Methionine is the signature residue of this site on FlgC, a protein of the bacterial flagellar basal-body rod. Its flexible, nonpolar side chain recurs across a largely helical surface, alongside serines and a few charged residues. Every structure and binding effect described here is computed, and none has been measured.

The target sequence is: MDLMTAMKISSSGMSLQRTRMNVISSNLANINTTRTPEGGPYQKKMVVASAVPVAEGGFGQALDGAIREAQVVEIKSDKSQPKMVFDPSHPDADENGYVAMPNVNVMEEMLDMVNASRSFEANATAVNTAKTMAQRALEIGQR

The starting design, a two-helix minibinder of 64 residues, is: MTIEEELELVLQILKVGLETLPKMQEELKHEPEGKKAAKRREIKIAKEAIEAVKEEIEVLKSML

Each trial alters the parent sequence, meaning the best design so far, and its substitutions are carried forward only if predicted binding improves. Substitutions always refer to the binder.

Binder E56, in helix 2, hydrogen bonds to target S117 and forms a salt bridge with R118, close to the like-charged E121. What is the expected effect of E56D? It is expected to diminish binding. The variant has no reliable placement on the target. Aspartate keeps the charge but is one carbon shorter, so reach probably matters here.

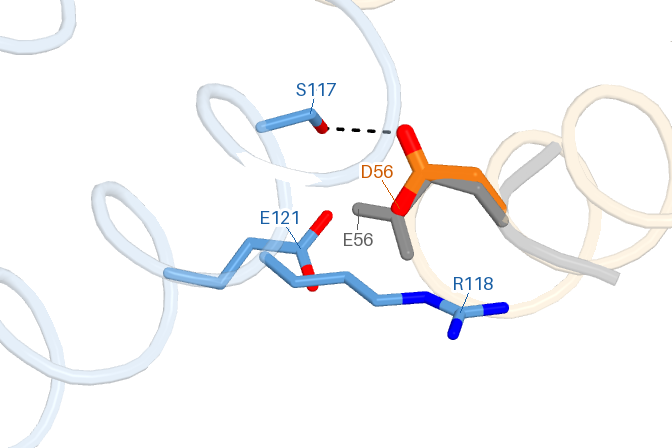
E56D is shown with the old side chain in gray, the new one in orange, and target S117, R118 and E121 in blue. Dashes in these pictures mark polar contacts in a single prediction; a bond that most other predictions lack is treated as absent in the text.

Binder I45, in helix 2, rests against target M107. Does the I45R variant hold on as well as before? Yes, and the prediction is even better, so I45R enters the parent sequence. The arginine makes no consistent target contact in this model, leaving the gain unexplained by contacts. A charged side chain may simply suit this position better.

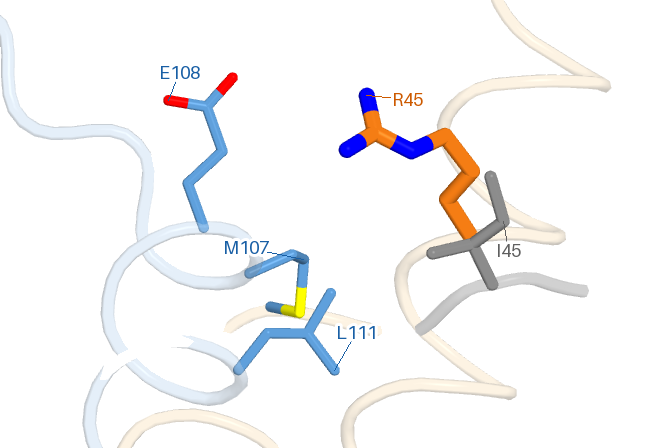
I45R is shown with target M107, E108 and L111.

Binder M1, in the loop before helix 1, lies against target R18, M21 and F120. How does M1V compare with the parent sequence? It probably underperforms. Valine still meets R18 and F120 but loses M21, suggesting that a short, branched side chain cannot span the patch that methionine covers.

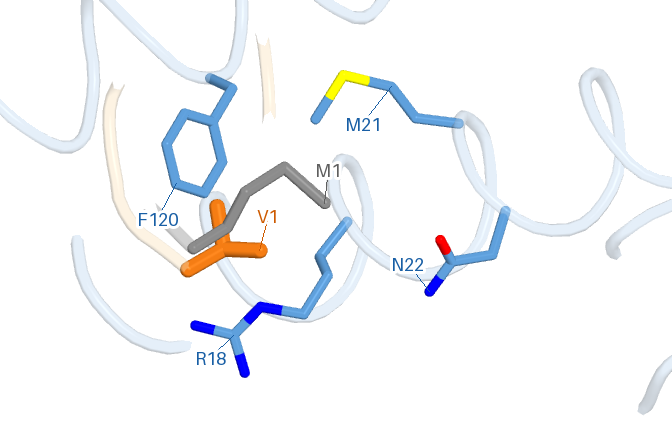
M1V is shown with target R18, M21, N22 and F120.

In helix 2, binder A49 touches target L111 and binder L60 touches target E121. Is predicted binding up, down or flat after A49G+L60F? Down, by a large margin. No dependable bound arrangement emerges. Glycine may loosen the helix and phenylalanine may crowd its surroundings, but their effects cannot be separated.

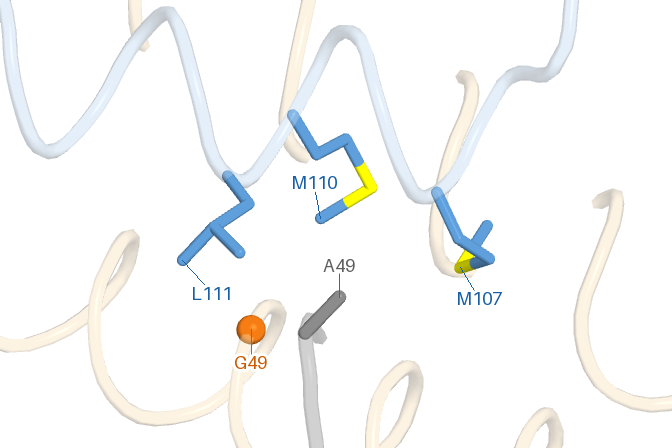
A49G is shown with target M107, M110 and L111.

Binder I13, in helix 1, nestles among target L28, M110 and M113, while binder V53, in helix 2, meets target M110 and V114. What should I13M+V53W do to binding? It is expected to weaken it. The binder adopts a different pose, with M13 against target M7, S11 and V127, and W53 against target M4, M7 and K8 while hydrogen bonding to S11. The move suggests that the new pair fits the original site poorly.

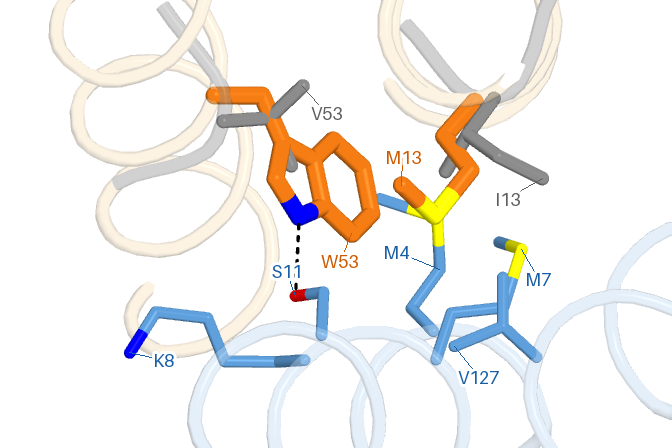
I13M+V53W is shown with the old binder laid onto the new pose, beside target M4, M7, K8, S11 and V127.

Binder I13 sits against target L28, M110 and M113, whereas binder E42, in helix 2, only grazes target N105. Does I13L+E42D keep the same grip? No, it is predicted to hold on far less well. The complex cannot be modelled with confidence. Altered branching at the more engaged position 13 is a plausible cause, though this trial does not isolate it.

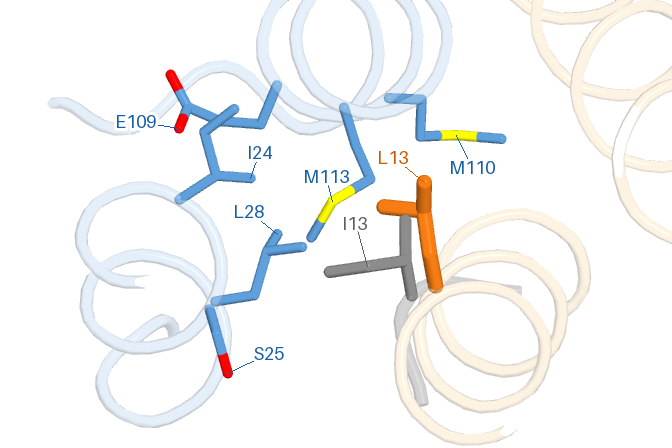
I13L is shown with target residues including L28, M110 and M113.

Binder E6, in helix 1, contacts target M21 and hydrogen bonds to S117, with the negative charge of target E121 nearby. How does E6R measure up against the parent sequence? It is predicted to outperform it by a wide margin, and is carried forward. R6 lies against target M21 and F120, hydrogen bonds to both the side chain and backbone of S117, and forms a salt bridge with E121. Binder E56 also loses its close approach to E121. Replacing repulsion with attraction probably accounts for much of the gain.

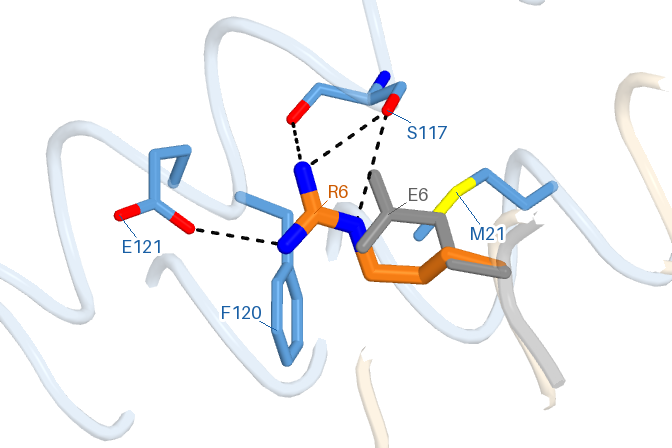
E6R is shown with target M21, S117, F120 and E121.

Binder I50, in helix 2, leans on target M110. Does computed binding rise, fall or stay level with I50F? It falls. Despite its greater size, phenylalanine only brushes M110. The rigid ring presumably cannot settle against the methionine as isoleucine does.

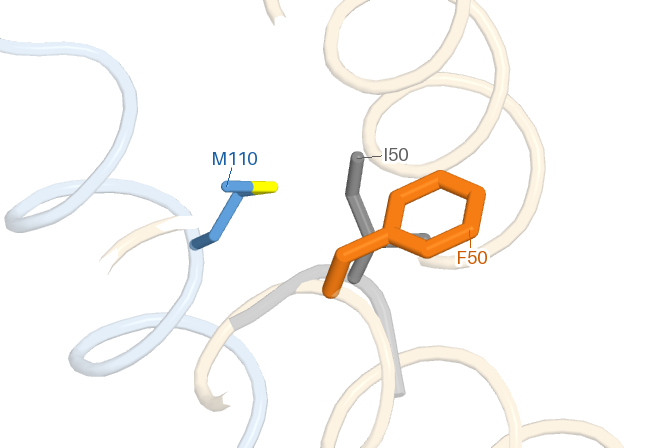
I50F is shown with target M110.

In helix 1, binder Q12 now only skims target S25, and its neighbour I13 contacts target L28, M110 and M113. What effect is expected from Q12F+I13A? It is expected to enhance binding, and both substitutions join the parent sequence. F12 covers target L28 and A29, while A13 retains only M113. Binder L9 gains a contact with M113 as binder V10 loses one. The ring may take over coverage of L28 while alanine lets the helix resettle, but neither can be credited alone.

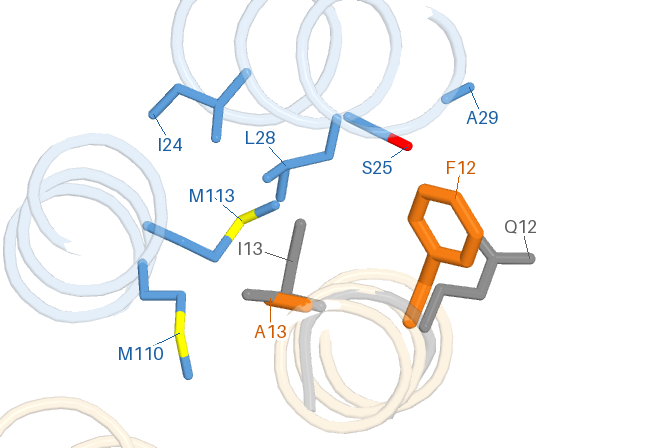
Q12F+I13A is shown with target residues including S25, L28, A29 and M113.

In helix 1, binder V10 has only glancing contact with target M113 and S117, as binder L14 does with target M110. Does V10H+L14W hold the target as well as before? Yes, about as well by prediction, so the parent sequence stays. H10 settles against M113, binder A13 loses that contact, and W14 still scarcely reaches M110. One contact seems to be traded for another.

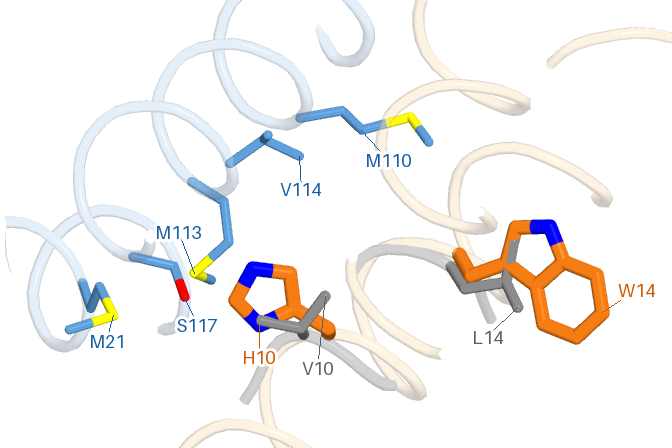
V10H+L14W is shown with target residues including M110, M113 and S117.

Binder A46, in helix 2, lightly touches target M107. Where does A46L stand relative to the parent sequence? It probably matches it, and is not kept. Leucine makes fuller contact with M107, but extra nonpolar surface at this spot apparently adds little.

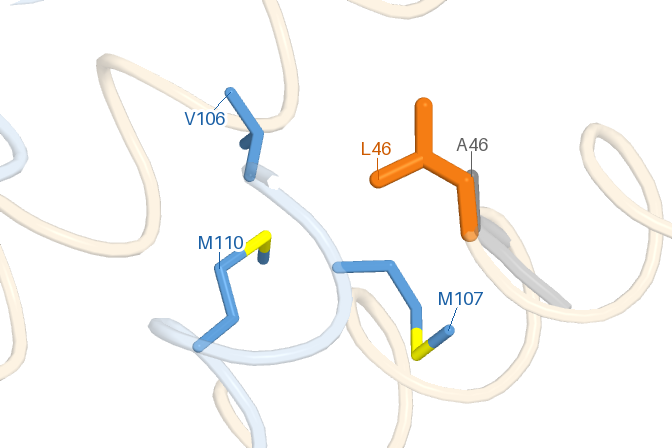
A46L is shown with target V106, M107 and M110.

Binder V16, in helix 1, rests on target L28 and V106. Up, down or flat: where does modelled binding go after V16R? Flat, so valine stays. Arginine lies along target L28 and I31 and hydrogen bonds to the backbone of L28 and A29. These bonds may just offset the lost V106 contact and the cost of restraining a long side chain.

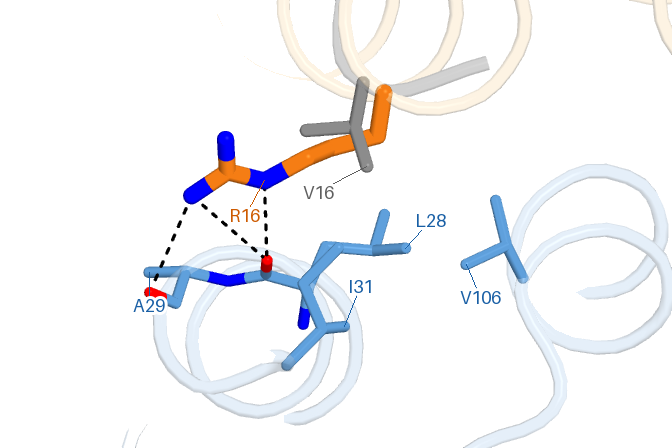
V16R is shown with target L28, A29, I31 and V106.

Binder A46 grazes target M107, and binder V53 fits against target M110 and V114. What is the likely effect of A46F+V53F? It is expected to diminish binding greatly. F46 contacts target V106, M107 and M110, and F53 contacts M110, M113 and V114. However, binder I50 loses M110 and binder E56 loses V114. The rings may prop helix 2 out of its seat, making contacts at their neighbours' expense.

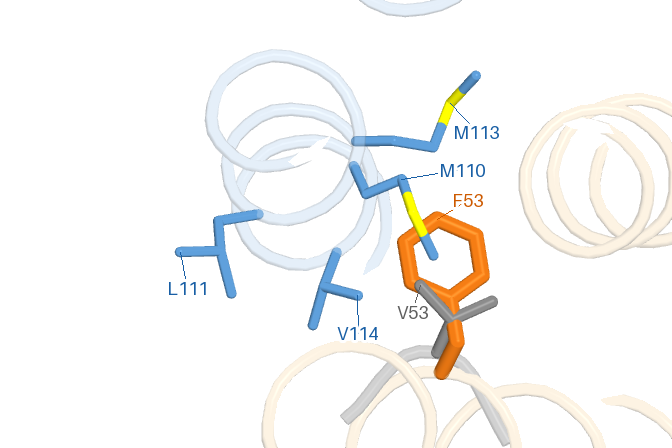
V53F is shown with target M110, L111, M113 and V114.

Binder L9, in helix 1, touches target M21 and M113. Does the L9N variant stay attached as firmly? Yes, it is predicted to do about as well, and the parent sequence is unchanged. Asparagine keeps M113 and exchanges the M21 contact for a hydrogen bond to target S25. That nearby hydroxyl probably makes a polar side chain acceptable here.

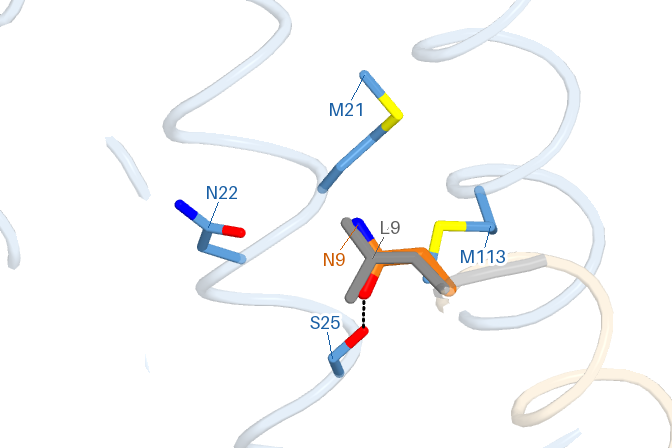
L9N is shown with target M21, N22, S25 and M113.

Binder L14 and E42 make only faint contact with target M110 and M107, respectively. How does L14Y+E42D fare against the parent sequence? It probably performs about equally, and neither substitution is kept. Y14 has no lasting target contact, and D42 remains at the fringe of M107. Both positions appear peripheral, which casts more suspicion on I13L in the earlier I13L+E42D pair.

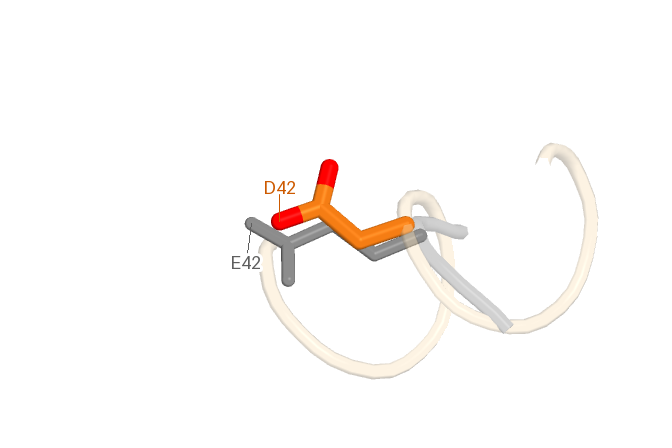
E42D is shown with no target residue close enough to be drawn.

Binder A13 contacts target M113, while binder A52, in helix 2, just skirts target L111, V114 and R118. Is predicted binding higher, lower or level after A13L+A52L? Much lower. L13 reaches target L28, M110 and M113, and L52 remains marginal. These contacts do not explain the drop, since isoleucine at 13 meets the same residues. Still, both pairs containing L13 fare very poorly, hinting that leucine's shape is awkward here.

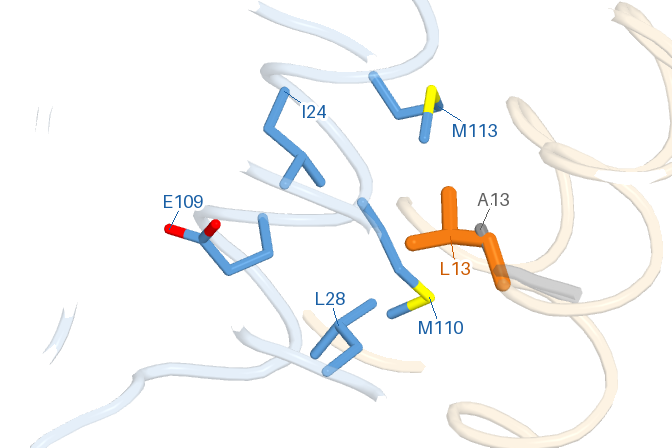
A13L is shown with target residues including L28, M110 and M113.

In the model of the current parent sequence, binder R45 lies against target M107. What change in binding is expected from R45K? Essentially none, so arginine remains. Lysine makes no persistent target contact, suggesting that touching M107 matters less than the flexible, positively charged character the two residues share.

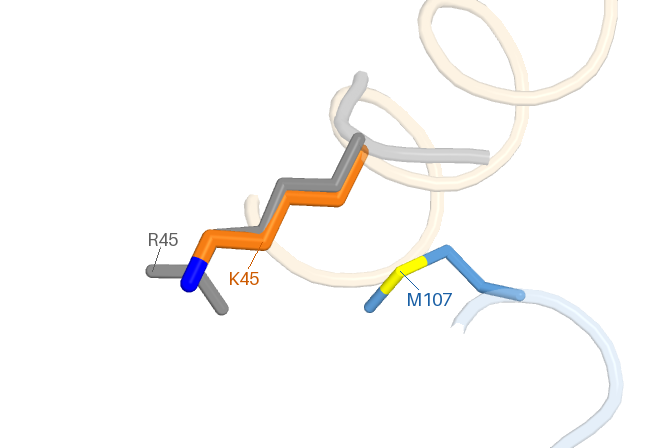
R45K is shown with target M107.

Binder V16 meets target L28 and V106, and binder A52 hardly reaches target L111, V114 and R118. Does V16I+A52R hold on as well as before? Yes, its computed hold is about the same, and it is not carried forward. I16 keeps valine's partners, while R52 rests on L111. A conservative swap and an added contact at the rim seem to alter little.

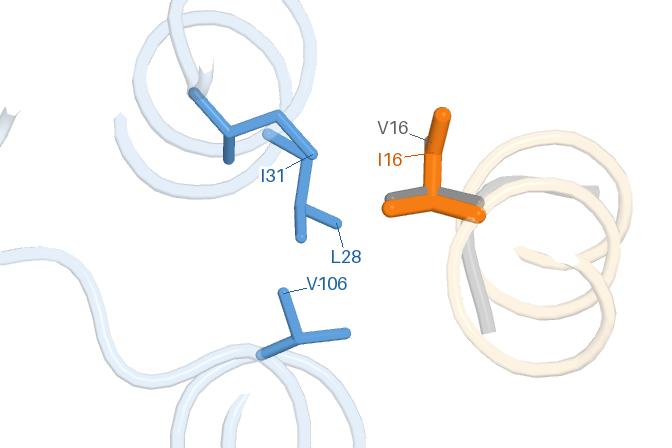
V16I is shown with target L28, I31 and V106.

Binder A46 sits within helix 2, just within reach of target M107. How does A46P compare with the parent sequence? It probably underperforms. Proline makes the same faint contact, so the cause more likely lies in the binder's backbone, where proline lacks the amide hydrogen needed for a helical hydrogen bond.

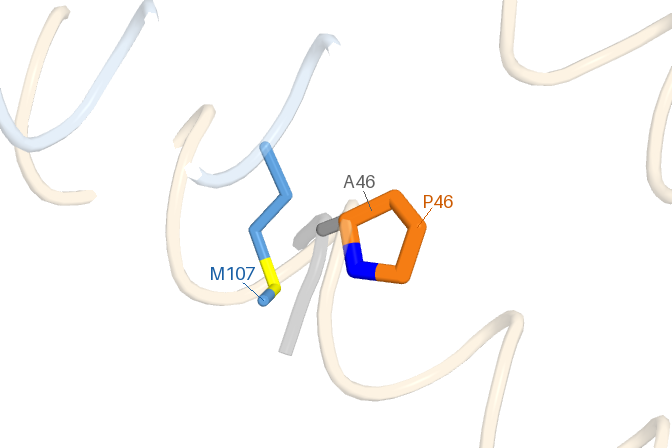
A46P is shown with target M107.

The best design overall carries E6R+Q12F+I13A+I45R. Its interface is modelled with confidence, and it is predicted to bind far better than the start.

Its sequence is: MTIEERLELVLFALKVGLETLPKMQEELKHEPEGKKAAKRREIKRAKEAIEAVKEEIEVLKSML

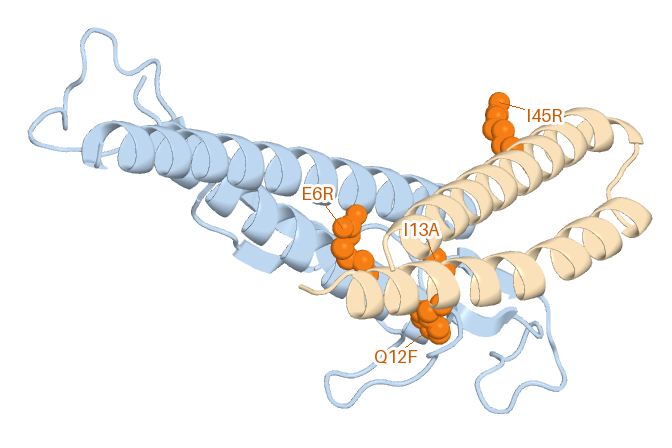
The whole final complex is shown with the target in pale blue, the binder in pale orange, and side chains that differ from the start as orange spheres.

The predictions favor a binder that complements the target's polar patch at S117, R118 and E121. Arginine at binder position 6 pairs with E121 and gives the clearest gain. Glutamate at 56 reaches S117 and R118, with binder E55 also pairing with R118. Nearby, a long methionine at position 1 spans target R18, M21 and F120. At binder position 45, arginine is favored over isoleucine, and lysine serves about as well.

On the nonpolar surface, the predictions favor fit over bulk. Phenylalanine at binder position 12 together with alanine at 13 covers target L28, A29 and M113, while binder V16 and T20 meet target V106. Small to medium aliphatic side chains at binder positions 49, 50 and 53 surround target M110. Binder positions 9, 10, 14, 16 and 42 accept some variation without predicted gain.

The changes to avoid are a negative charge at binder position 6, shorter side chains at 1 or 56, phenylalanine at 50 and proline at 46. Leucine or methionine at 13, aromatic rings at 53 and A49G+L60F also look unfavorable, although that evidence comes only from paired substitutions.